# Reading the interface between a minibinder and a MazF family protein

The starting design was a 73-residue minibinder that sat against a MazF family transcriptional regulator, touching it through helices 1 and 3. All structures and outcomes described here are computational predictions, untested by experiment.

Target sequence: MRKLRKGDVVLFPFPYTDLSNSKLRPCLVISNEMSEDILLSQITSKKVSGDLFSVHLNESDTEQGSLEIESYVRINMLFTANKNLVKKIICKVKKHKYKEIIEKLVKLVS

Starting binder sequence: RKRVIRKAFKIFESVKKKFAGGDPAIQNDFNDAIDEFRDAVARNPNASDEEIEDIFLDILPDLLGKVMKRRSQ

Predicted structure:
Amino acid sequence: MRKLRKGDVVLFPFPYTDLSNSKLRPCLVISNEMSEDILLSQITSKKVSGDLFSVHLNESDTEQGSLEIESYVRINMLFTANKNLVKKIICKVKKHKYKEIIEKLVKLVS
Amino acid sequence: RKRVIRKAFKIFESVKKKFAGGDPAIQNDFNDAIDEFRDAVARNPNASDEEIEDIFLDILPDLLGKVMKRRSQ
């Protein structure tokens, strides 16, 4: 798997509530690799009611693949992760949309 | 051009105030990012406002990754 870069959309394993299995969920790579770690943001297909911290992704916002369904980047759901747990690169968010996401993140944290 | 640069420094300082909390390692991370931004702008004296914003938006996510990694440990 090639080096992970800002804007990549990846499949990352999340545990089920029973903790016996994991489910692959899409995440946005927010930062370049920090040694073995990266900063990720969760992607969901469900618009979270009352969540003002989601950025909508249309099919036109991605390249080098697609998410197949309408999706939302949750900029308030950031976490650091070991890059070796990433299973696959699905696609890449286009530069203009990545900038929009980071600009909204900047407003949230500043 | 000067206005965009000044805005970026204000944002760095605002985020530093909120996240560093007196932690010298996190303060150093912010200072390193500020230096990286200053150096990149100096290397690009003819950069447009948009190009300066691109430099800032490239540096900030990596800084946040480092800071969040420190806070999680």

Helix 3 supplied most of the interface. Its L57, L60, P61 and L64 lay along the target helix that carries I102, L105 and V106, while its D58 and D62 formed salt bridges with target K6. From helix 1, binder I11, V15, K18 and F19 covered target V106, V109 and S110.

Each variant was made from the best design so far, called the reference, and compared with it. All mutations were in the binder.

## The hydrophobic faces of helices 1 and 3

As far as binding the target went, F19->I was predicted to be detrimental. In helix 1, the ring of F19 had rested on target V109, which the shorter, branched isoleucine only grazed. Being hydrophobic was apparently not enough without the reach, and F19 stayed.

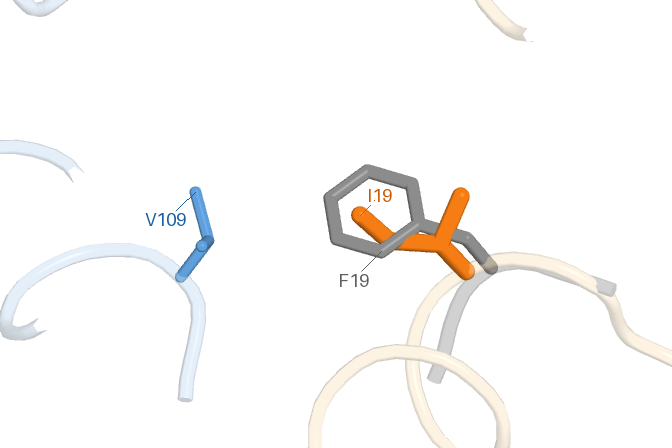
F19->I beside target V109, with the old side chain in gray, the new one in orange and the target in blue. These views use one predicted model apiece and draw its polar contacts as dashes; a bond that most other predictions lack is treated as absent in the text.

With G65->A, predicted binding improved over the reference. G65, in helix 3, had made only glancing contact with target M34, L39 and T80. Alanine settled against M34 and L39, and binder K66 and K69 also gained contact with target M34. The added methyl group probably filled a small gap, and may have steadied the helix too. This variant became the reference.

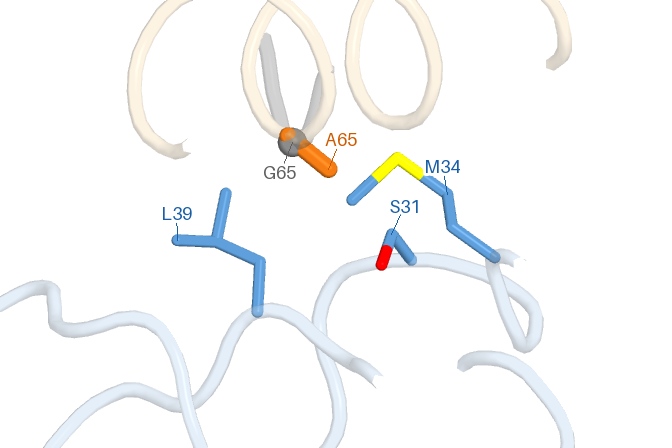
G65->A with target S31, M34 and L39.

Following L57->F, modelled binding to the target was reduced. Both side chains at this helix 3 position lay against target K99, I102 and E103, but the surroundings shifted. Although binder K18 and P61 gained contacts, binder V15 lost target S110 and binder F56 lost target V106. The bulkier ring may have disturbed how the helices were seated, and leucine was kept.

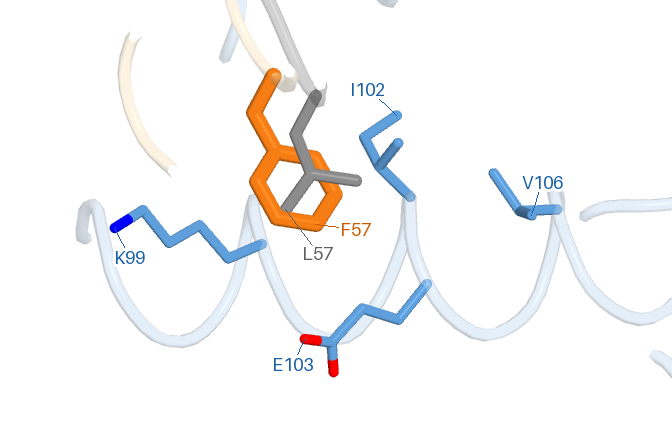
L57->F with target K99, I102, E103 and V106.

L60->F was predicted to strengthen binding to the target. Leucine had reached from helix 3 to target V106, whereas phenylalanine spanned both V106 and V109. Binder L64 also came up against target L39. Here there seemed to be room for a ring to cover more nonpolar surface, and F60 joined A65 in the reference.

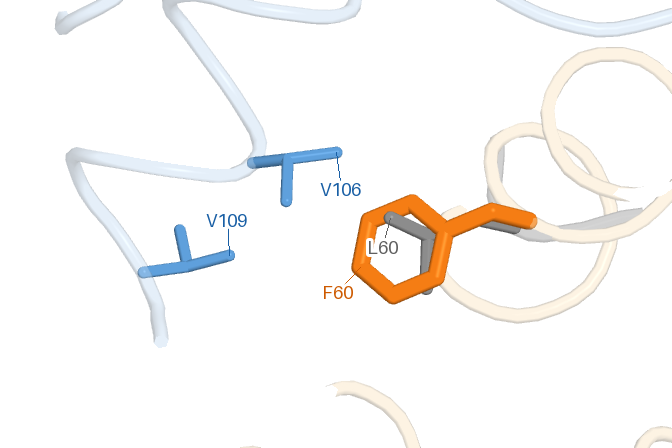
L60->F with target V106 and V109.

Computed affinity for the target fell after V15->A. Valine had nestled against target V109 and S110, which alanine scarcely reached from helix 1. Binder S14 picked up contact with target S110, and binder K18 shifted its packing from that serine to target V109. These adjustments apparently could not replace valine's methyl groups, and V15 stayed.

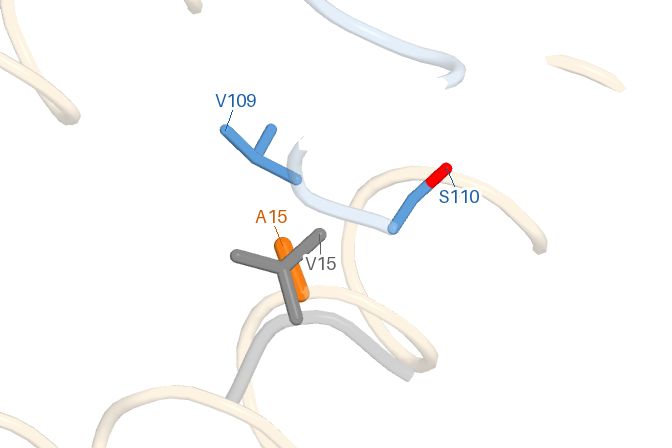
V15->A with target V109 and S110.

## The middle of helix 3 and positions off the binding face

For binding to the target, L57->K was predicted to be strongly detrimental. Lysine kept leucine's contacts with target K99, I102 and E103 and even added a salt bridge to E103, while binder D54 lost its bridge to target K95. The new ion pair probably could not repay the cost of partly burying a charge beside target I102 and the positive K99. The mutation was discarded.

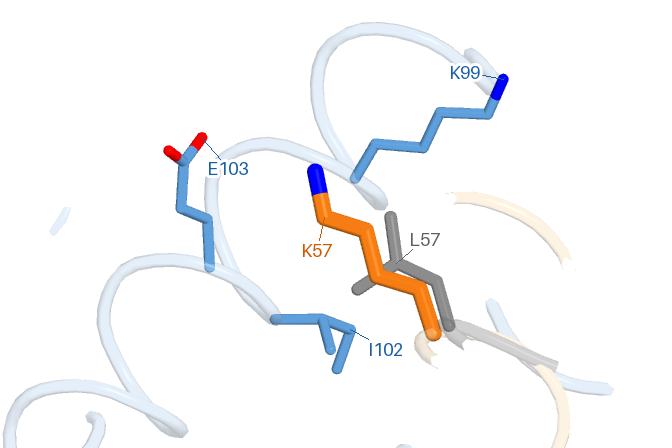
L57->K with target K99, I102 and E103.

With K10->R, modelled binding held steady against the reference. Neither side chain at this helix 1 position made lasting contact with the target, so exchanging one positive residue for another presumably changed little at the interface. K10 was retained.

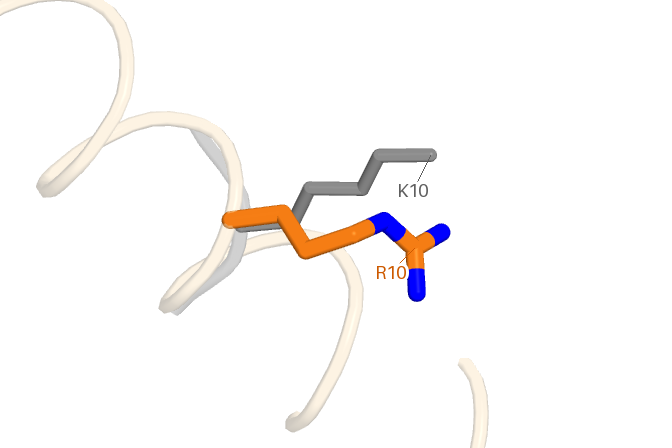
K10->R, with no target residue near enough to be drawn.

Following P61->A, predicted binding was essentially unaltered. Proline, in the middle of helix 3, had touched target I30 and I102. Alanine kept only I102, while binder D62 gained packing against target N32. Another small, nonpolar side chain seemed acceptable here, but it brought no clear advantage and the reference kept P61.

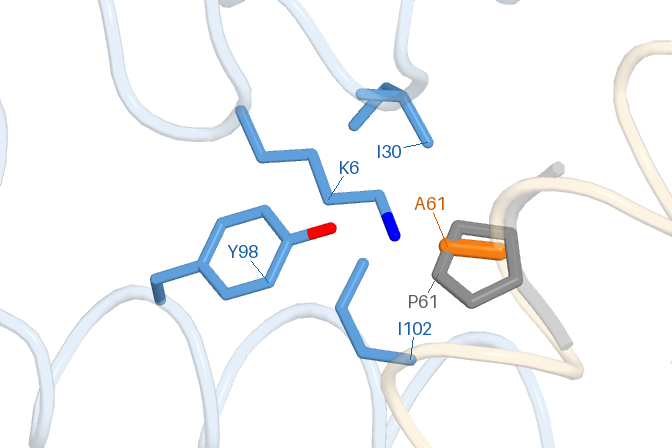
P61->A with target K6, I30, Y98 and I102.

L57->D greatly weakened predicted binding. Leucine had fitted against target K99, I102 and E103, but the aspartate variant could not be placed reliably on the target, leaving no new contacts to interpret. A short, negative side chain would plausibly cover target I102 poorly and repel E103. Leucine again stayed.

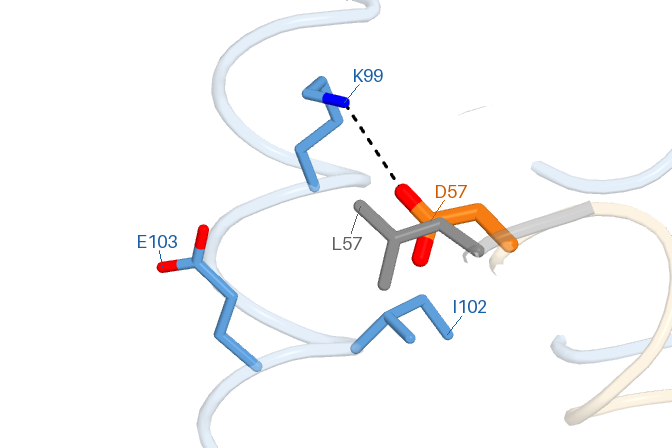
L57->D with target K99, I102 and E103.

Expected affinity for the target dropped sharply after P61->M. No dependable bound arrangement emerged, so the cause could only be inferred. Since alanine had been tolerated, the space that proline occupied against target I30 and I102 may have been too tight for a long side chain. The reference was unchanged.

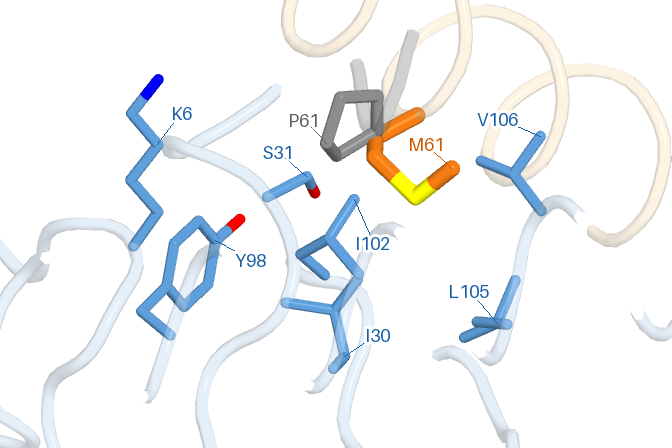
P61->M with surrounding target residues, including I30, Y98, I102 and L105.

As far as binding went, I59->R was predicted to be neutral. Both residues at this helix 3 position merely brushed target K6. Binder D54 lost its salt bridge to target K95 and binder L57 its contact with target I102, with no evident cost. Position 59 seemed peripheral enough to accept a charge, but the mutation was not carried forward.

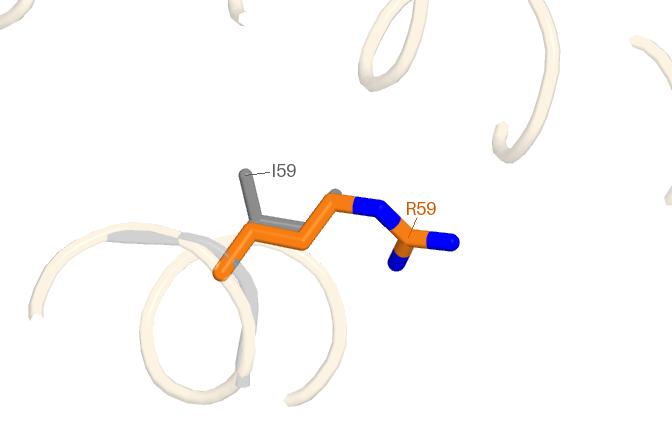
I59->R, with no target residue close enough to appear.

With P61->E, computed binding deteriorated severely against the reference. As with methionine, the variant's position on the target was uncertain. Glutamate would bring both length and charge to proline's nonpolar site at target I30 and I102, and either could have been costly. P61 remained.

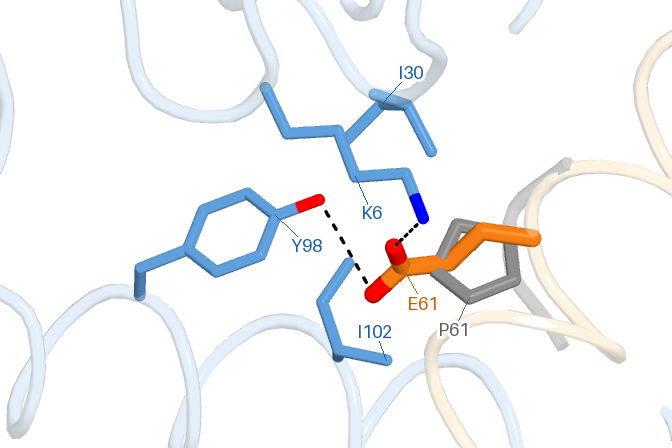
P61->E with target K6, I30, Y98 and I102.

## The polar borders of the interface

Following D62->T, predicted binding to the target was reduced. From helix 3, aspartate had formed a salt bridge with target K6 and a hydrogen bond to the backbone of target N32. Threonine made neither and only skimmed target S31, N32 and M34. The backbone hydrogen bond to target K6 also moved from binder D58 to L57. Losing the carboxylate was the likely cost, and D62 was kept.

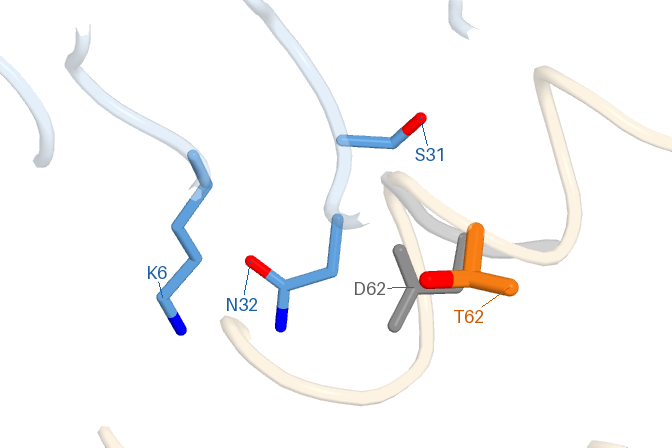
D62->T with target K6, S31 and N32.

D62->Y weakened modelled binding. Tyrosine leaned on target M34 but gave up aspartate's bonds to target K6 and N32. In addition, binder F60 lost target V109 and binder A65 lost target M34. Together with the threonine result, this suggested that the site needed specific polar partners more than extra bulk, and aspartate stayed.

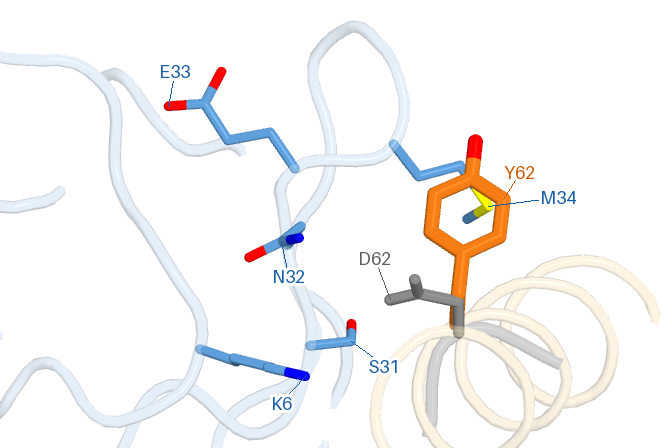
D62->Y with target K6, S31, N32, E33 and M34.

Predicted affinity for the target improved after E53->K. Early in helix 3, E53 had held its negative charge close to that of target E103. Lysine lay against E103 and formed a salt bridge with it, although binder D54 lost its bridge to target K95. Turning repulsion into attraction probably explained the gain, and unlike lysine at position 57, it sacrificed no hydrophobic residue. This variant became the reference.

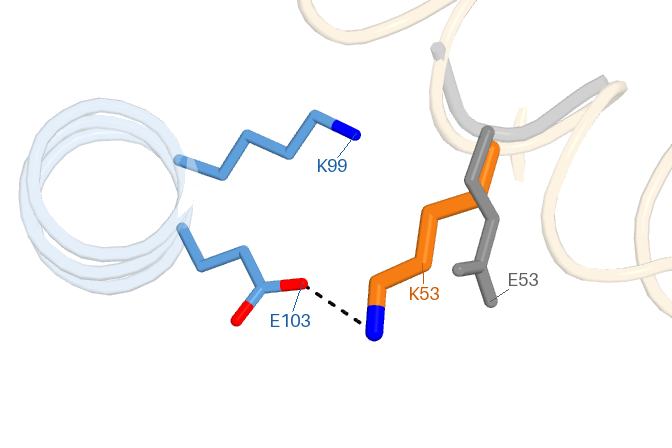
E53->K with target K99 and E103.

For binding to the target, K18->L was predicted to be detrimental. Lysine had donated a hydrogen bond from helix 1 to the backbone of target S110. Leucine's side chain had no donor to offer and hardly reached target V109, so it seemingly gave up a polar contact for little packing in return. K18 was retained.

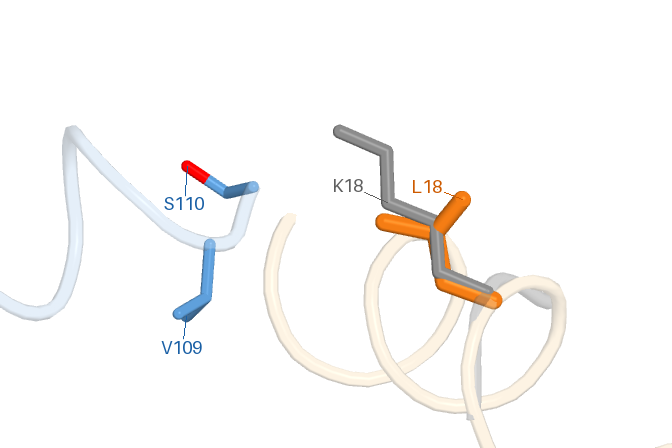
K18->L with target V109 and S110.

## The interface as a whole

The best design combined G65->A, L60->F and E53->K. It was predicted to bind far better than the starting design, and its interface was modelled with confidence.

Final binder sequence: RKRVIRKAFKIFESVKKKFAGGDPAIQNDFNDAIDEFRDAVARNPNASDEEIKDIFLDIFPDLLAKVMKRRSQ

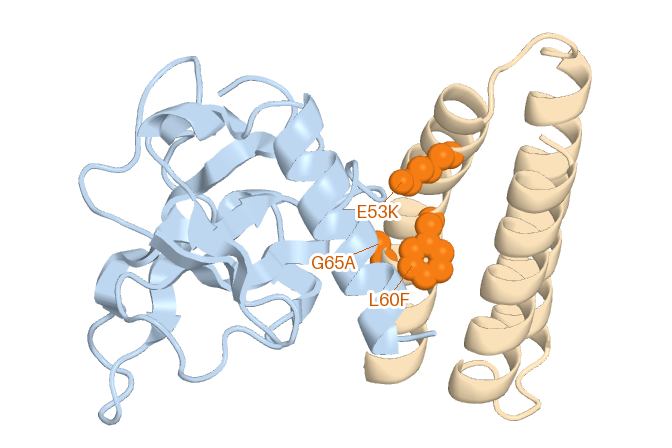
The whole final complex, with the target in pale blue, the binder in pale orange and the side chains that differ from the start as orange spheres.

The predictions favored a hydrophobic core with each side chain sized to its site. Against target V106 and V109, that meant an aromatic ring at binder position 60, with binder V15 and F19 also reaching V109. Beside target I102, it meant leucine at position 57 and a compact proline or alanine at 61. Against target M34 and L39, alanine at 65 was preferred to glycine. Binder I11, L64 and M68 also lined the interface but were never varied.

Around that core, the predictions favored matched polar partners: lysine at binder position 53 for target E103, aspartate at 62 for target K6 and the N32 backbone, and lysine at 18 for the backbone of target S110. Arginine at the peripheral positions 10 and 59 made little difference.

They disfavored shorter side chains at binder positions 15 and 19, a ring at 57, and the loss of polar bonds at 18 and 62. The largest predicted penalties came from a charge of either sign at 57, even one that formed a salt bridge, and from a long side chain at 61.